# Shaping a nanobody against a thioredoxin domain-containing protein

The target is a thioredoxin domain-containing protein from Pseudomonadota.

Target sequence: MDLTGLRDQPVLVYFWATWCPVCRLEQGSIESVANDYRVVAVAMQSGSPADVASYVHEHRLRVPVINDPGGAISAAWGVRATPTSFIIDRHGQIRFREVGYTSEIGLRLRLWLAGQ

Starting nanobody, numbered sequentially along the chain: QVQLVESGGGSVQAGGSLRLSCAASGRTLRLLYMAWFRQAPGKERENVAVINIIFGQIYYAESVKGRFTISRDNAKNTVYLQMNSLKPEDTAVYYCAALGSDYTGITDPDEYDYWGQGTQVTVSS

A model of the two together, with the target as the first chain:
């Protein structure tokens, strides 16, 4: 009934785009990580909310998505390329920043370290 | 499969205060936002406040800014609405809602996946 597990936890912030082929290859890994860790996927410059929702439905993307059509969020985070992954530790600090493809094992190891 | 349970509603005279609580349970790992909505008799359900439960960003409806405060207790998976300086026009059923993704906007009730049963707030003059 009550979830006692919503304490300070590491978070994967994953910057991606609908036009990013590496992001399509990584989708299965990101979804797998999202089963065990908090993941937020920021859709960079991927069009209207309807465009992003259509993509998510078509490709069955099963992670929480925030739309960043103008790039304001990505600019604030210094992101210029997709995919880019930030791993935020349980104290809210960026522990790891990875540009480009990162394997599921690589993401899980970083998230585990960030939770220590 | 998320369950939301509201509490804290009741009756109060104008100028008074109430604190609503919403406890979330079930598969909450993929939730991104929690929100309060309200529905007065004969009116459409309207957004009151929204909180991003990961980053803590907050939105308030203009009609409640400065009077209501949304907050989150990380340890209890619970969101609160502190309602001060209550007015008779705040009388409504208040609903807790939760959302996993933001495609069209965080204030549209039709976009929210999970809803509580509602709690009545009555403000008498």
């Amino acid at each position: 009934m009550d979830l006692t597990g919503l304490r300070d936890q590491p978070v994967l912030v994953y910057f991606w785009a609908t036009w990013c082929p590496v992001c399509r290859l990584e989708q299965g890994s990101i979804e797998s990580v999202a089963n065990d860790y908090r993941v937020v996927a920021v859709a960079m410059q991927s069009g209207s909310p309807a465009d992003v929702a259509s993509y998510v439905h078509e490709h069955r993307l099963r992670v929480p998505v925030i739309n960043d059509p103008g790039g304001a969020i990505s600019a604030a985070w210094g992101v210029r390329a997709t995919p880019t992954s930030f791993i935020i530790d349980r104290h809210g600090q960026i522990r790891f920043r990875e540009v480009g493809y990162t394997s599921e094992i690589g993401l899980r190891l970083r998230l585990w370290l960030a939770g220590q | 499969q998320v369950q939301l349970v509201e509490s804290g509603g009741g009756s109060v005279q104008a100028g008074g205060s109430l604190r609503l609580s919403c406890a979330a349970s079930g598969r909450t790992l993929r939730l991104l936002y929690m929100a309060w909505f309200r529905q007065a008799p004969g009116k459409e359900r309207e957004n009151v406040a929204v909180i991003n439960i990961i980053f803590g960003q907050i939105y308030y409806a203009e009609s409640v800014k400065g009077r209501f405060t949304i907050s989150r207790d990380n340890a209890k998976n619970t969101v609160y609405l502190q309602m001060n300086s209550l007015k008779p026009e705040d009388t409504a059923v208040y609903y807790c809602a939760a959302l996993g993704s933001d495609y069209t906007g965080i204030t549209d009730p039709d976009e929210y996946d999970y809803w509580g049963q509602g709690t009545q707030v009555t403000v008498s003059s």

All structures and effects on binding described here come from computation rather than experiment.

## CDR1 and CDR2 around target R38

What does L29S do to the binder's CDR1, where the leucine rests against target D36, Y37 and R38?

Result: The variant ranks worse, so the starting design remains the incumbent, the best design so far. No reliable binding pose emerges. Serine is probably too small to cover the surface that leucine does.

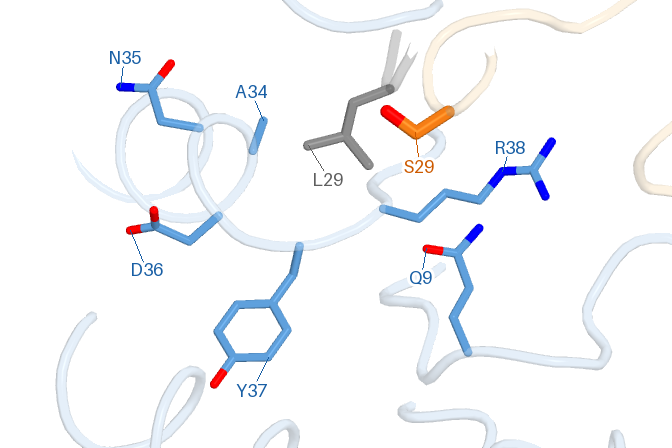
L29S beside target D36, Y37 and R38, with the old side chain in gray, the new one in orange and target residues in blue. These views use one predicted model apiece and draw its polar contacts as dashes; only those that persist from model to model count as bonds in the text.

How does I54E fare in CDR2, where the isoleucine lies against target R38 and V40?

Result: Predicted affinity is far lower, and the binder cannot be placed with confidence. Glutamate could in principle pair with the arginine, but burying a charge beside valine likely costs more than that would return.

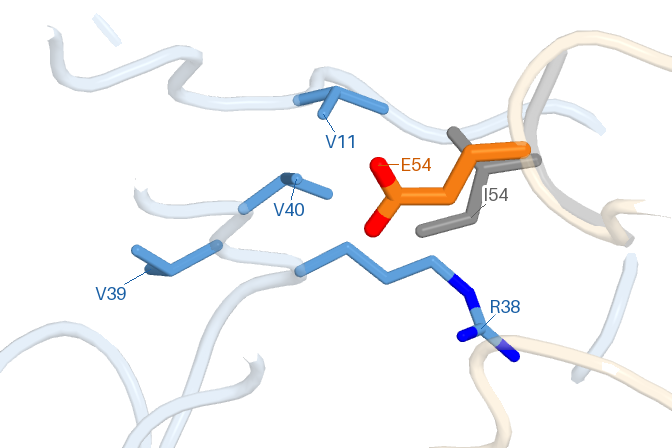
I54E laid onto the earlier pose, near target V11, R38 and V40.

Binder L31 makes a backbone hydrogen bond to target R38. What happens with L31R?

Result: It ranks worse and has no dependable pose. Arginine offers the same backbone atoms, so the trouble may be its positive charge near the target's arginine.

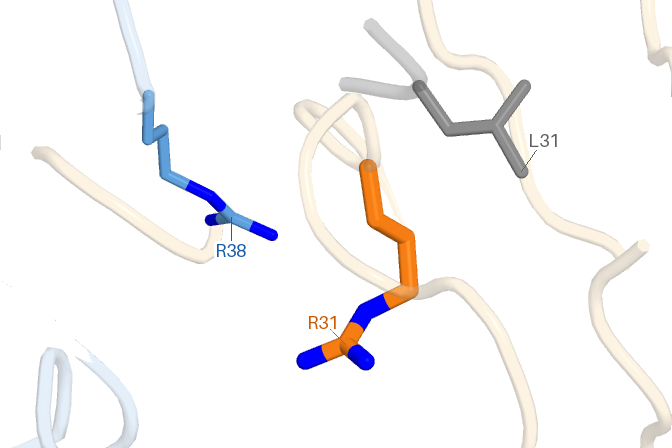
L31R next to target R38.

## The target strands carrying V40 and V65

In CDR3, G100 only grazes target P64 and V65. What comes of giving it a side chain with G100M?

Result: Predicted affinity is higher, and this variant becomes the incumbent. The methionine settles against target R62 and P64, while binder F55 gains contact with target L3. A flexible, nonpolar chain seems to fill space that glycine leaves empty.

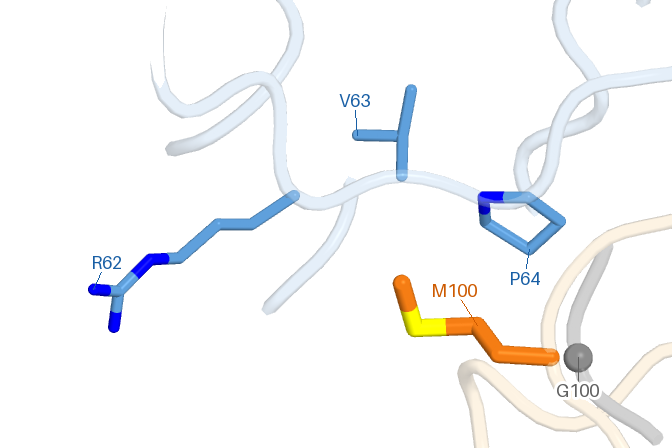
G100M with target R62, V63 and P64.

Binder L32 touches target I66, while binder S101 sits against target V65 and hydrogen bonds to its backbone. What does L32F+S101A do?

Result: The pair ranks far worse, with no trustworthy pose. Phenylalanine may crowd the strand, and alanine lacks the hydroxyl for the hydrogen bond, but the two effects cannot be separated.

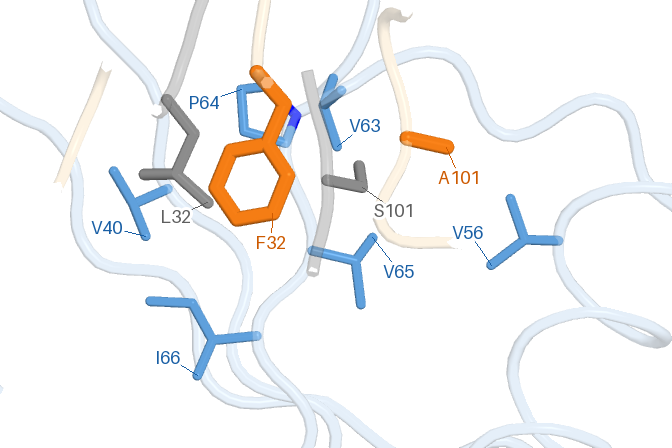
L32F+S101A among target V40, P64, V65 and I66.

In the incumbent, I54 contacts target L6, V11, R38 and V40, and binder D102 pairs backbone to backbone with target V65. How does I54V+D102M compare?

Result: It ranks better, and both replacements are carried forward. The valine keeps target V11 and V40, and the methionine's backbone bonds with target N67 as well as V65. Binder L32 also picks up target V40, and binder Y103 reaches target P49. Longer backbone pairing or a neater fit in CDR2 could be responsible, and neither replacement is tested alone.

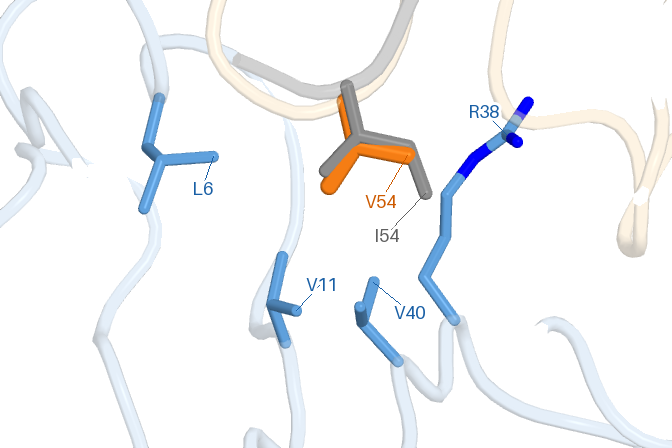
I54V with target L6, V11, R38 and V40.

Binder F55 nestles among target M1, L3, L6, V13 and V40, and shares a backbone hydrogen bond with target G5. What is the effect of F55N?

Result: Predicted affinity is far lower, and the pose is uncertain. A small polar amide is probably a poor substitute for an aromatic ring in such hydrophobic surroundings.

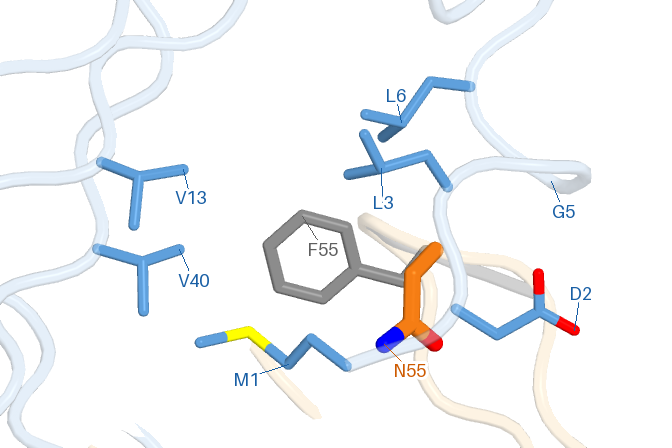
F55N laid onto the earlier pose, among target M1, L3, L6, V13 and V40.

## The target loop around R62

Binder R30 hydrogen bonds to target N35 and the backbones of target E31 and R62, and leans on R62 and P64. What follows from R30L?

Result: The variant ranks better and takes over as incumbent. Leucine itself only brushes target R62, V63 and P64, but binder M100 gains packing against R62 and V63. A backbone hydrogen bond to target R38 also passes from binder L29 to T28. Removing a positive charge near target R62 may outweigh the lost hydrogen bonds, though the contacts alone do not settle this.

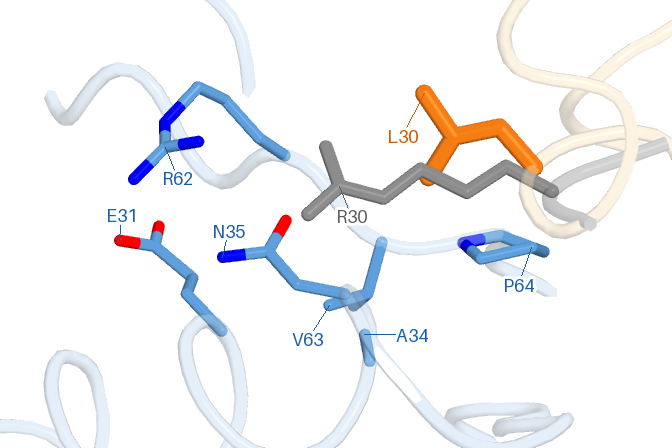
R30L near target E31, N35, R62 and P64.

Binder L29 still lies against target D36, Y37 and R38, and binder M100 covers target R62, V63 and P64. Where does L29S+M100R land?

Result: It ranks worse than the incumbent. The serine makes a backbone hydrogen bond to target R38 without leucine's packing, and the arginine scarcely reaches target P64 and V65. Binder R27 and T28 lose their hydrogen bonds to target N35 and R38, although R27 also escapes the like charge of target R62. Reduced packing at either replaced position could explain the drop.

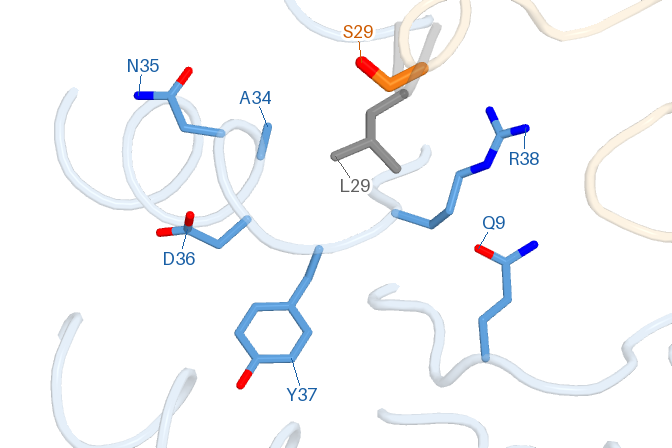
L29S alongside target N35, D36, Y37 and R38.

What about S101Y, at the CDR3 serine that touches target V65 and hydrogen bonds to its backbone?

Result: Predicted affinity is higher, making this the new incumbent. Tyrosine lies against target V56 and V65 and hydrogen bonds to the backbone of target L61. Binder M100 gains backbone pairing with target V65, while binder Y103 loses its contact there. The ring appears to bridge two nonpolar side chains while delivering its hydroxyl to a more distant partner.

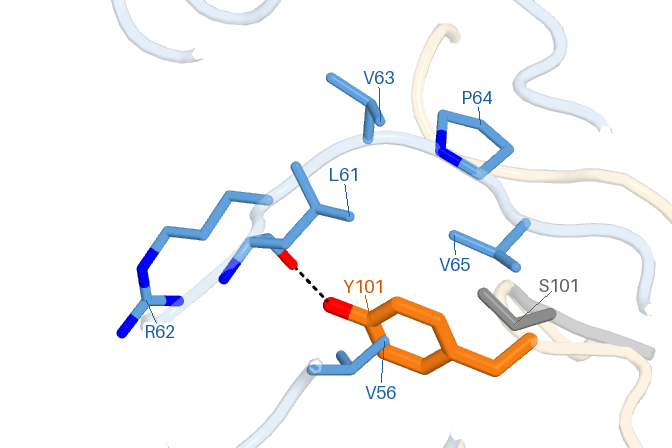
S101Y with target V56, L61 and V65.

## The target helices at N35 and V56, and their neighbours

Binder R27 hydrogen bonds to target N35. How does the design respond to R27T?

Result: It ranks far worse. The binder shifts on the target, and the threonine makes only glancing contact with target R62. It is probably too short to reach target N35, a contact that may help position CDR1.

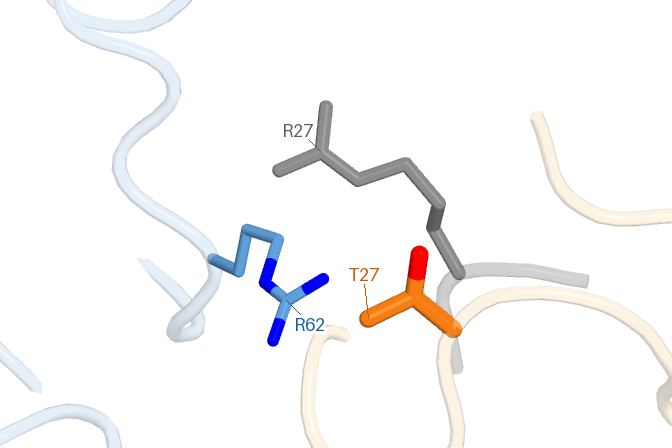
R27T near target R62, with the old binder laid onto the new pose.

Binder Y101 spans target V56 and V65 and bonds to the backbone of target L61. What does Y101T change?

Result: Predicted affinity is far lower. Threonine retains only target V65, and binder M100 loses its backbone pairing with that residue. New contacts from binder F55 to target V13 and binder T104 to target P49 do not compensate. A hydroxyl on a short side chain, whether serine or threonine, apparently cannot match tyrosine's reach and surface.

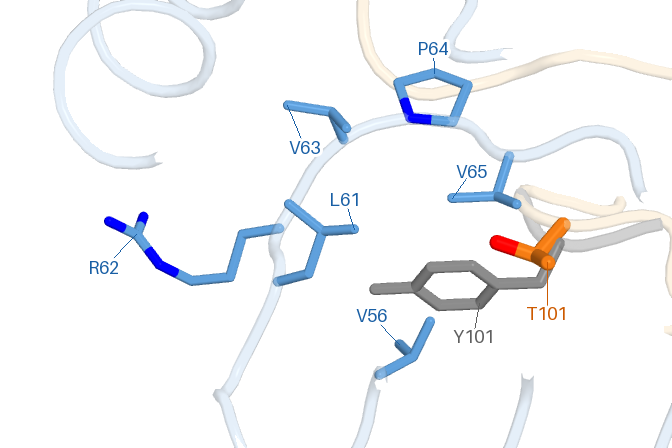
Y101T with target V56, L61 and V65.

How does L29F rank, putting a ring where the binder's leucine meets target D36, Y37 and R38?

Result: Far worse, and without a reliable pose. Phenylalanine is also hydrophobic, which suggests that this site selects for size and shape too.

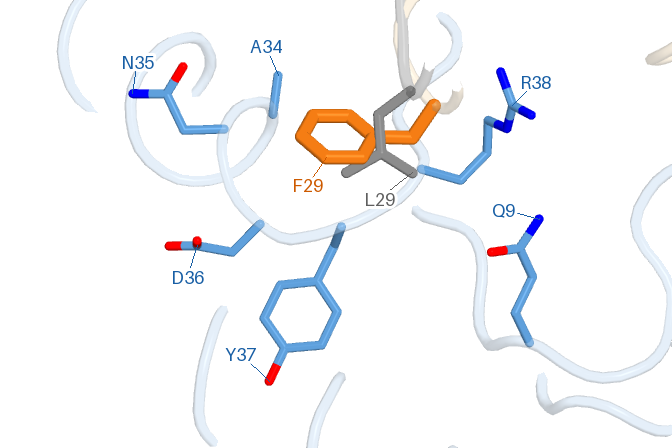
L29F beside target D36, Y37 and R38.

Binder L31 has its backbone hydrogen bond to target R38, and binder V54 touches target V11 and V40. What happens with L31Q+V54Q?

Result: The variant ranks far worse, and its placement is unclear. A polar group against two valines would fit the earlier outcome of I54E, but the replacement at binder position 31 may contribute as well.

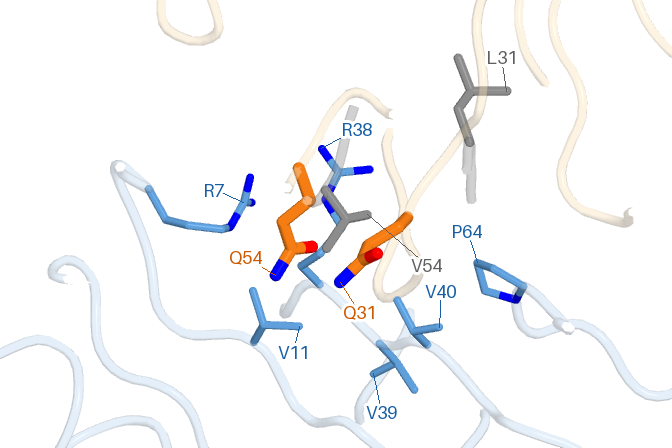
L31Q+V54Q laid onto the earlier pose, near target V11, R38 and V40.

What does L29S do on its own in the present incumbent, whose leucine still contacts target D36, Y37 and R38?

Result: Predicted affinity is far lower, again with no dependable pose. The gains made elsewhere do not seem to have made this leucine's packing dispensable.

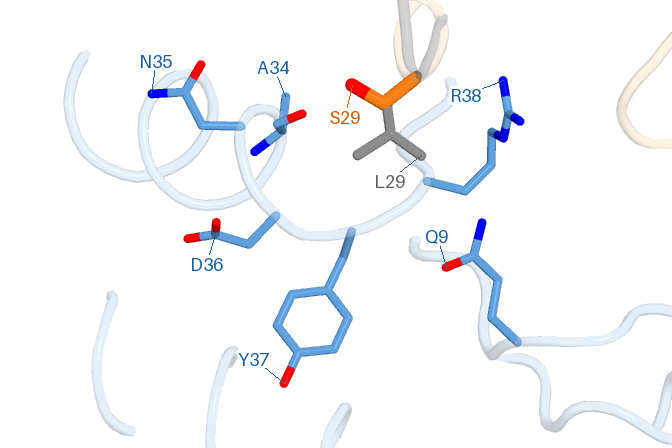
L29S laid onto the earlier pose, beside target D36, Y37 and R38.

## Around target P49, R62 and R38

Binder L30 now rests on target R62, and binder T104 just skims target P49. How does L30T+T104I perform?

Result: This pair ranks far worse. The isoleucine gains packing against target P49 and A50, while the threonine has only faint contact with target A34, R62 and P64. Losing the leucine may cost more than the new packing returns, but neither replacement is isolated.

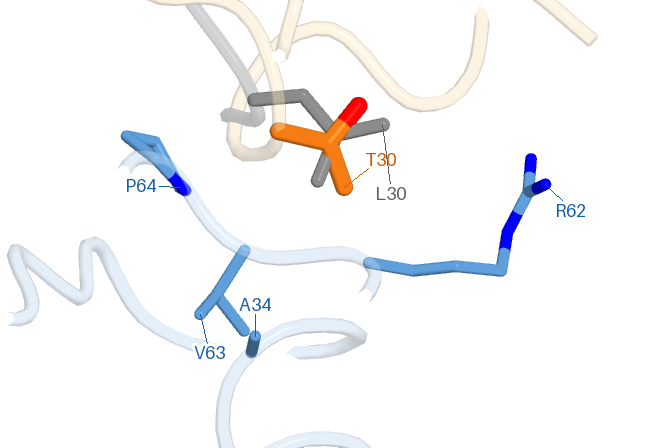
L30T near target A34, R62 and P64.

Binder M100 lies across target R62, V63 and P64 and pairs with the backbone of target V65. What is the outcome of M100L?

Result: Predicted affinity is lower. Leucine preserves the backbone bond but gives up the packing on the loop, although binder L32 gains contact with target P64. Methionine's longer, unbranched chain probably follows this surface more closely.

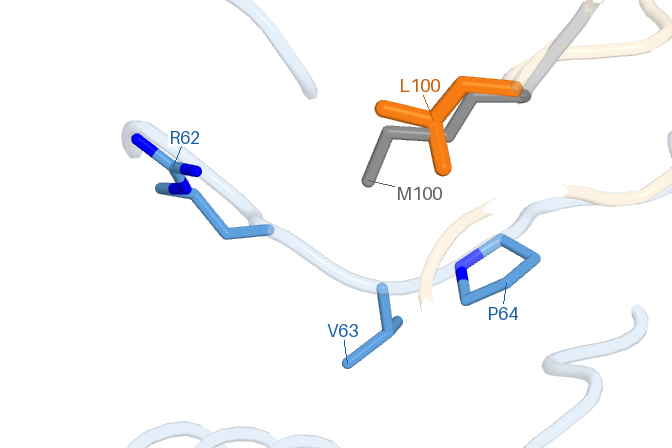
M100L with target R62, V63 and P64.

In CDR2, I53 makes only marginal contact with target R38. What does I53L bring?

Result: The variant ranks about the same, and the incumbent stays. Leucine is just as peripheral, which likely explains the tolerance. Elsewhere, binder F55 gains target V13, and binder T28 loses its backbone hydrogen bond to target R38.

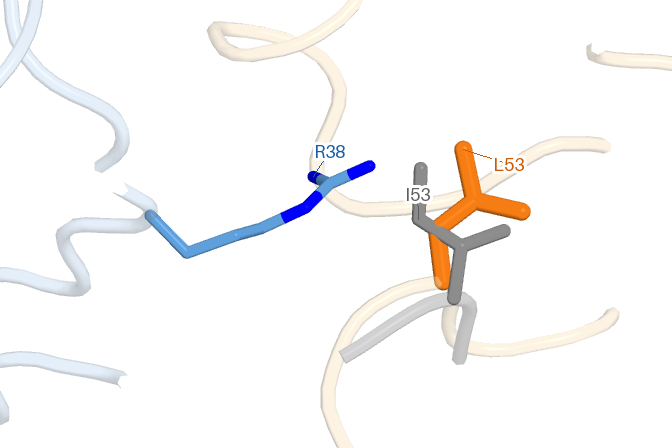
I53L next to target R38.

## The interface as a whole

The best design carries R30L+I54V+G100M+S101Y+D102M. It ranks far better than the starting nanobody, and its interface is predicted with confidence.

Final sequence: QVQLVESGGGSVQAGGSLRLSCAASGRTLLLLYMAWFRQAPGKERENVAVINIVFGQIYYAESVKGRFTISRDNAKNTVYLQMNSLKPEDTAVYYCAALMYMYTGITDPDEYDYWGQGTQVTVSS

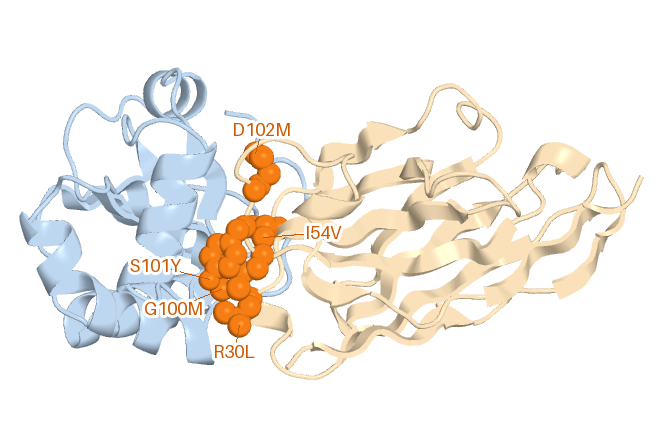
The whole final complex, with the target in pale blue, the binder in pale orange and the side chains that differ from the start as orange spheres.

The predictions favor a CDR3 that pairs its backbone with the target strand at V65 and N67 and surrounds that pairing with large, mostly nonpolar side chains. At binder position 100, methionine covers the target's R62 to P64 loop better than glycine or leucine. At 101, tyrosine reaches target V56 and the L61 backbone. Binder M102 contributes backbone bonds, though its benefit is seen only together with I54V, and binder Y103 lies along the target helix from P49 to V56.

In CDR2, they favor hydrophobic residues facing target L3, V11 and V40: valine or isoleucine at binder position 54 and phenylalanine at 55. Position 53 accepts either isoleucine or leucine.

In CDR1, the preferred pattern is an arginine at 27 that reaches target N35, backbone hydrogen bonds from 28 and 31 to target R38, and leucines from 29 to 32. Binder L29 is particularly selective, with both serine and phenylalanine lowering predicted affinity.

The replacements to avoid, by these predictions, are polar or charged residues at binder positions 54 and 55, short side chains at 27 and 101, and arginine at 30 or 31, close to the target's own R62 and R38.